Interviewer: The target is a polyketide cyclase from Pseudomonadota: MLPALTFSVSINRPAIEVYAFLADPENWPQWATGLASGIRQVNGIWYAQSPSGELPVDFSPRNDYGVLDHTVIPPGQAPVHVPMRVIANADSAEVLLTLFRQPGMADDIWQRDQNWVRKDLTQLQAVLTR

The starting minibinder is: MRFLHPSVSDMVSKLREALASGEVERDGLSVFRYLYELTKGEIVKSEMMEVLKEVFPDDAETFFEAVKDRFQ

The predicted pose of the binder on its target:
């Protein structure tokens, strides 16, 4: 069993609008600075742009459950699954994201990944509440 | 997430190129400054030590000691 932490942010917008924004991978570079400086689709496959090259990302199909689970597939490495979801909270939304500590990950890398997720979720909130 | 951050393997490859070109000197401070810029200030102690052990197996501890106080 891997150590896991779930992060969340409250966004003062209807959950349907928050989901619609996040369900479009083209919007992710606006907030997900840890994943992509850009993104493009080639033959139905999404690729996140990174300093190390392009990273295939398998996004959840559009759905009615607010599910935004995605899998990052670094070349030559095991896939990294990232559970993510939008939940309605009256006229507002909660966005949840779960990190799993990969085997052998050093404490300082684990802490940096956590801090990065917190920063990105804060950015998402800022983008959507303009 | 960390995916925009260079892997240790990528850092090792780029450092070796920079050493070969003379962009980086063979000392702890020069290597730290290069990796700090490459990672946009996000490099951590464990990554620095892992890179140093790979590129400078005999000098890794000495080079790390020269810069250890620059990490959070």
């Amino acid at each position: 069993m891997l150590p896991a932490l779930t992060f969340s942010v409250s966004i003062n917008r209807p959950a349907i609008e928050v989901y619609a924004f996040l369900a479009d991978p083209e919007n992710w570079p606006q907030w997900a600075t840890g994943l992509a400086s850009g993104i493009r689709q080639v033959n139905g496959i999404w690729y996140a742009q990174s300093p190390s090259g392009e990273l295939p990302v398998d996004f959840s199909p559009r759905n009615d459950y607010g599910v935004l689970d995605h899998t990052v597939i670094p070349p030559g490495q095991a896939p990294v699954h990232v559970p993510m979801r939008v939940i309605a909270n009256a006229d507002s939304a909660e966005v949840l994201l779960t990190l799993f500590r990969q085997p052998g990950m050093a404490d300082d890398i684990w802490q940096r990944d956590q801090n990065w997720v917190r920063k990105d979720l804060t950015q998402l909130q800022a983008v959507l509440t303009r | 997430m960390r995916f925009l951050h260079p892997s240790v393997s990528d850092m090792v490859s780029k450092l070796r190129e920079a050493l070969a070109s003379g962009e980086v000197e063979r000392d702890g401070l020069s290597v730290f400054r290069y990796l700090y810029e490459l990672t946009k200030g996000e490099i951590v102690k464990s990554e620095m030590m892992e890179v140093l052990k790979e590129v400078f197996p005999d000098d890794a501890e000495t080079f790390f000691e020269a810069v250890k106080d620059r990490f959070q």

Designer: Every structure and binding change here is a computed prediction, not a measurement.

Interviewer: Is binding lower or higher after the binder replacements D10G/E42I/E47K?

Designer: Far lower, as predicted, so the start remains the incumbent. Its D10 hydrogen-bonds to target S52, while E42 and E47 form salt bridges with target K119 and R112. The variant cannot be placed reliably. Lysine may repel R112, though no replacement is isolated.

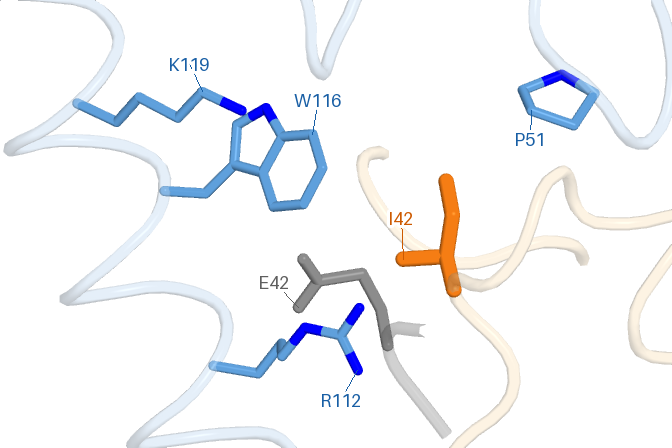
E42I near target W116 and K119, with the old side chain gray, the new orange and target residues blue. Only one of the repeated predictions is pictured each time, with dashes for its possible hydrogen bonds; the text follows the consensus of the predictions, so the two can differ.

Interviewer: What is the expected affinity change for R2A/D10A/E42M?

Designer: None to speak of, so the incumbent stays. The salt bridges to target D113 and K119 go, as does the hydrogen bond to S52, suggesting they are dispensable. Binder M42 preserves the backbone bond to target R112 and the packing against W116.

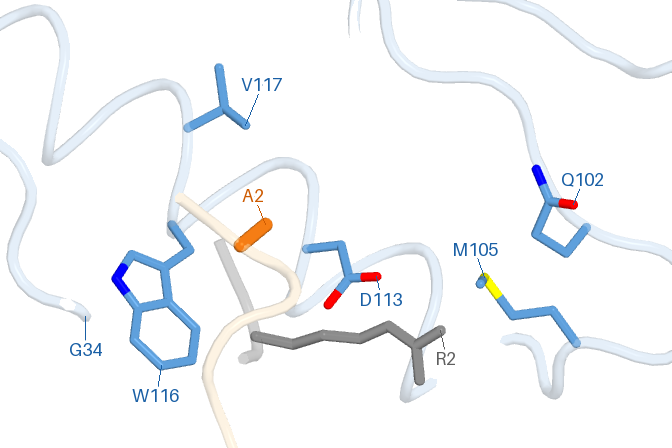
R2A near target D113 and W116.

Interviewer: Any binding penalty from R2S/V44N/S46K?

Designer: Yes, a large predicted penalty, with no dependable pose. Binder V44 originally rests against target D108 and R112, and S46 bonds to D108 through both backbone and side chain. Lysine probably cannot replace that small hydroxyl, despite its complementary charge.

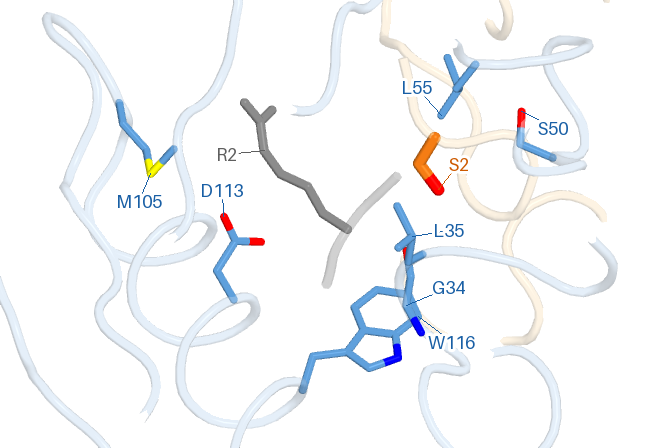
R2S, overlaid on the earlier pose, near target D113 and W116.

Interviewer: Does binding fall or rise with F3H/K45P?

Designer: It is predicted to rise, making this the incumbent. Binder H3 touches target G34 and L55, giving up phenylalanine's broader hydrophobic contacts and backbone bond to G34. P45, lacking an amide hydrogen, trades a backbone bond to target D108 for packing. These losses don't explain the gain.

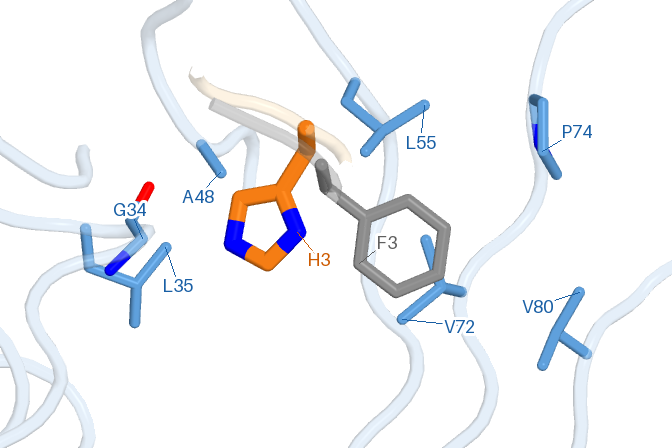
F3H near target G34, L55 and V72.

Interviewer: How should affinity change with R2P/K14L/R70E?

Designer: Hardly at all in the model, so nothing carries forward. Binder position 2 exchanges its salt bridge with target D113 for nonpolar contacts with L35, V57 and V72, perhaps an even trade. Binder positions 14 and 70 make no lasting contact before or after.

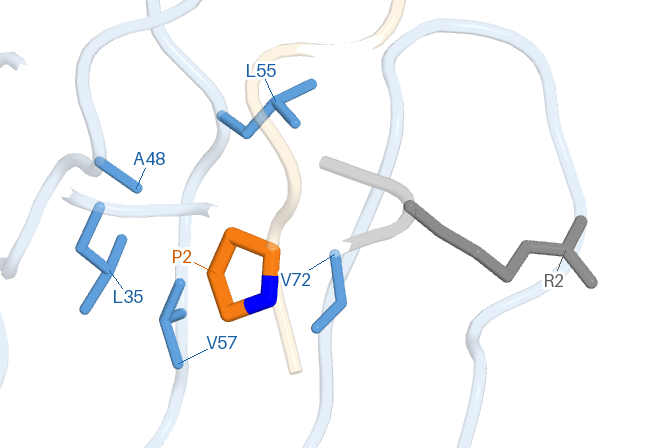
R2P, with the old binder overlaid on the new pose, near target L35, V57 and V72.

Interviewer: Any penalty from R2P/D10A/E42R?

Designer: None; it's a predicted bonus, and the new incumbent. The pose shifts, and binder P2 lies against target D113, W116 and V117, without arginine's salt bridge. A10 loses a faint contact with target S52. R42 keeps the contacts with target R112 and W116 and adds a hydrogen bond to T33, while binder M1 reaches target W31 and D120. Since R2P and D10A each appear in neutral variants, R42 or the combination may be responsible.

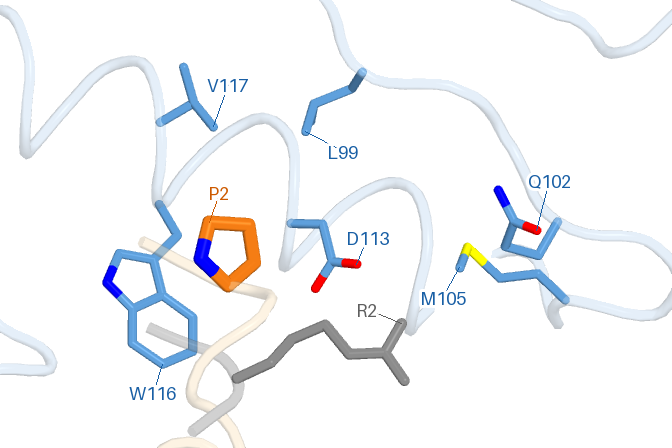
R2P near target D113, W116 and V117.

Interviewer: Is binding lower or higher after P2Q/R42I/E47D?

Designer: Much lower by prediction, with no credible placement. The replacements affect two binder residues lying against target W116, plus the salt bridge to R112. Aspartate keeps the charge but may be too short to bridge R112 while touching target I109.

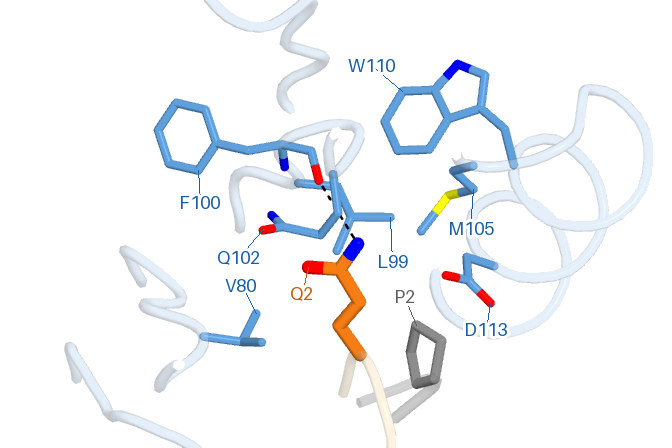
P2Q near target L99 and D113.

Interviewer: What affinity change is expected for V8P/K14A/R42E?

Designer: A large decrease. Binder A14 loses lysine's contact with target S52, and E42 loses the bond to target T33. Binder S7 also releases target Q77. Position 8 has no steady contact either way, but proline could distort the binder's first helix.

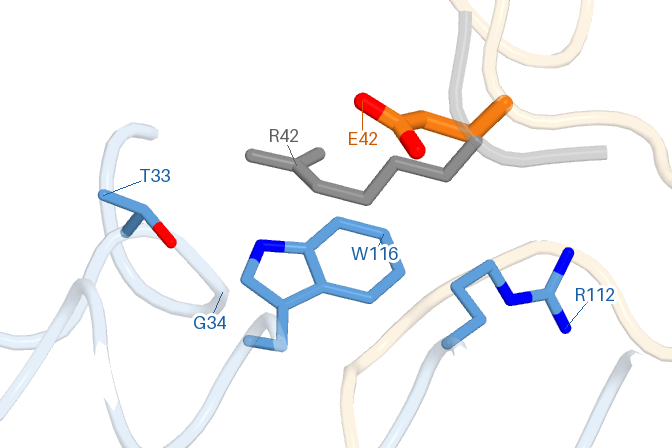
R42E near target T33, R112 and W116.

Interviewer: Does K14L/E37N/F63L cost any binding?

Designer: No predicted cost, and no bonus either, so the incumbent holds. Binder L14 meets target S52 as lysine does, suggesting the charge is unnecessary. Positions 37 and 63, in binder helices, stay off the interface.

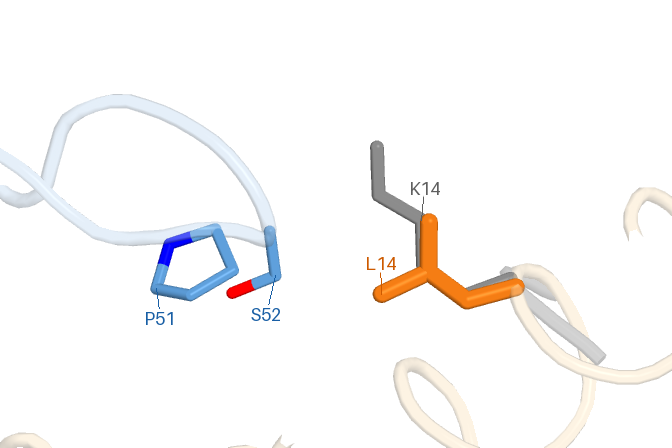
K14L near target P51 and S52.

Interviewer: Is binding weaker or stronger with P2A/R42K/S46R?

Designer: Far weaker in the prediction, and the pose is uncertain. Alanine offers target W116 and V117 less surface than proline, and lysine may miss target T33. As with S46K, a long side chain supplants the hydroxyl that bonds to target D108, a plausible shared cause.

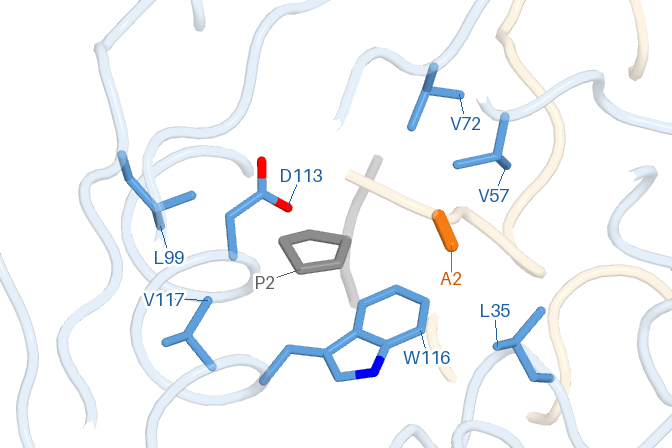
P2A, overlaid on the earlier pose, near target D113, W116 and V117.

Interviewer: What is the expected affinity change for H3F/S7P/P45A?

Designer: An increase, and this becomes the incumbent. Binder A45 restores the backbone bond to target D108 that proline cannot donate, which may drive the gain. Elsewhere contacts shrink: F3 keeps target V72 but loses histidine's V80 and V82, and P7 only grazes target S52 and Q77, losing serine's bond to Q77.

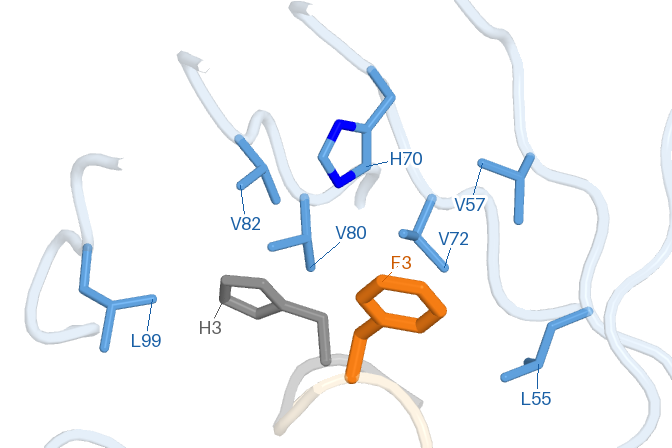
H3F near target V72, V80 and V82.

Interviewer: Any binding penalty from I43L/A45P/E47K?

Designer: Yes, a heavy computed one, with no trustworthy pose. Binder I43 merely brushes target R112, so the likelier causes are proline removing the bond to target D108 and lysine reversing the charge that pairs with R112.

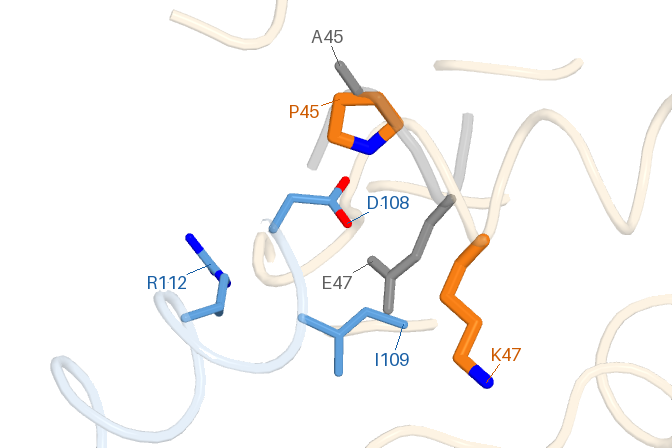
E47K and A45P near target D108, I109 and R112.

Interviewer: Is binding lower or higher after F3P/R42Q/A45P?

Designer: Far lower, as modelled. The pose shifts, with binder position 3 leaving target V72 for D113 and W116. Q42 preserves arginine's contacts, but P45 loses the bond to target D108, and binder M1 loses its bonds to target T33 and D120. An earlier incumbent tolerates P45, so I suspect the rearranged N-terminus.

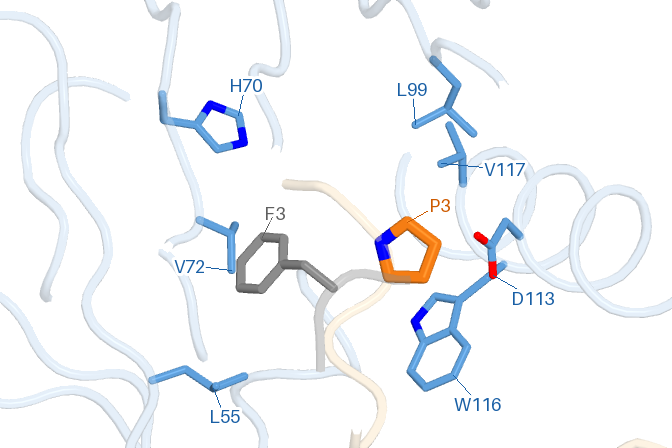
F3P near target V72, D113 and W116.

Interviewer: How is affinity expected to change with F3Y/L38Q/E47Y?

Designer: It drops sharply, and no reliable pose emerges. Binder Y3 adds a hydroxyl where phenylalanine meets the nonpolar target V72, while Q38 replaces a leucine that only skims target P51. Y47 cannot form the salt bridge to target R112, which may matter most.

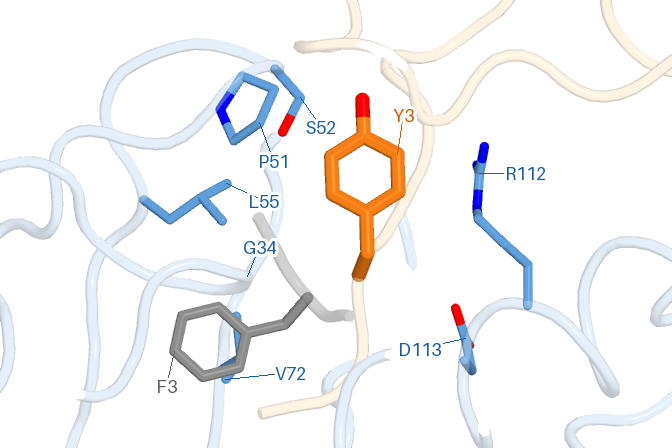
F3Y near target L55 and V72.

Interviewer: Any penalty from A10L/K14H/E47M?

Designer: Yes, a large predicted one, again without a settled pose. Binder A10 and K14 have only glancing contacts with target S52 and P51. Methionine could plausibly cover target I109 as glutamate does, but it offers R112 no negative charge.

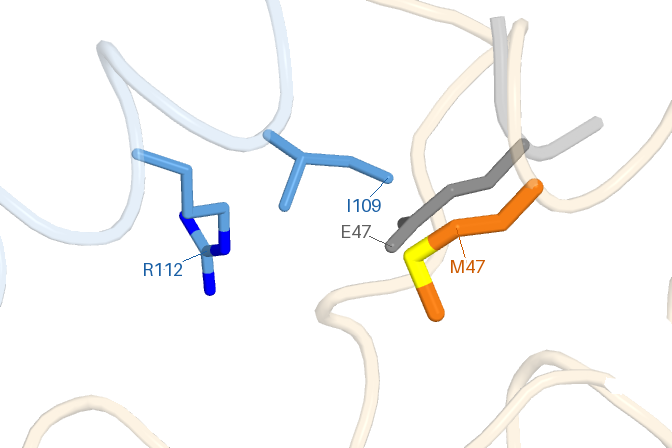
E47M near target I109 and R112.

Interviewer: Does binding fall or rise with P2R/P6T/V44P?

Designer: It is predicted to fall steeply, leaving the placement unresolved. In the incumbent, P2 sits against target D113, W116 and V117, P6 grazes target S52, and V44 fits against target D108, I109 and R112. Earlier incumbents accommodate R2, so P44 may bend its loop unfavorably, or T6 may loosen the N-terminus.

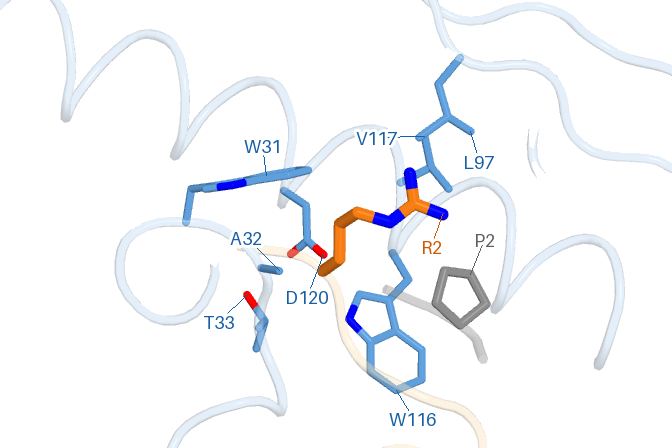
P2R, overlaid on the earlier pose, near target W116, V117 and D120.

Interviewer: Which design is best overall?

Designer: The incumbent established by H3F/S7P/P45A, predicted to bind far better than the start, with a confidently modelled interface. Its net replacements are R2P/S7P/D10A/E42R/K45A, giving: MPFLHPPVSAMVSKLREALASGEVERDGLSVFRYLYELTKGRIVASEMMEVLKEVFPDDAETFFEAVKDRFQ

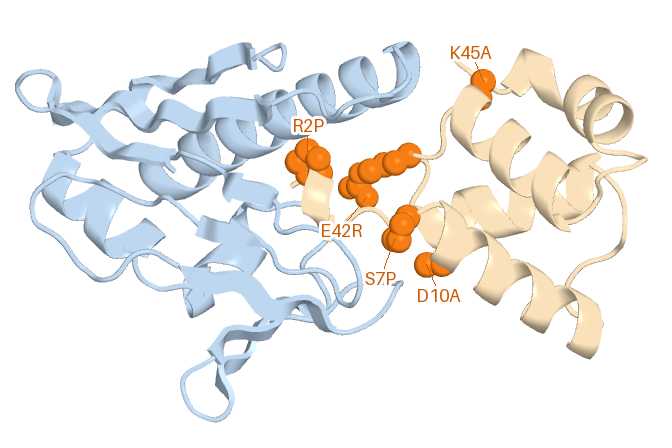
The final complex, with the target pale blue, the binder pale orange and side chains differing from the start as orange spheres.

Interviewer: What does this target want from a binder?

Designer: The predictions favor two gripping segments, though replacements always come in groups, so individual preferences are inferences.

At the binder's N-terminus, they favor mostly nonpolar side chains: M1 against target W31, A32 and L97, P2 against W116 and V117, F3 against V72, and L4 against L35 and W116. Binder H5 adds a hydrogen bond to target R112, and histidine is also accommodated at position 3.

Around the start of the binder's third helix, they favor a long side chain such as arginine at 42 against target W116, and a compact valine at 44. Target D108 is best served by a free backbone amide at 45 and serine at 46, and target R112 by glutamate at 47.

Avoid replacing binder V44, S46 or E47, since every variant that does so loses a reliable predicted pose, and be wary of proline at 3 or 8. Binder positions 37, 63 and 70 appear more forgiving.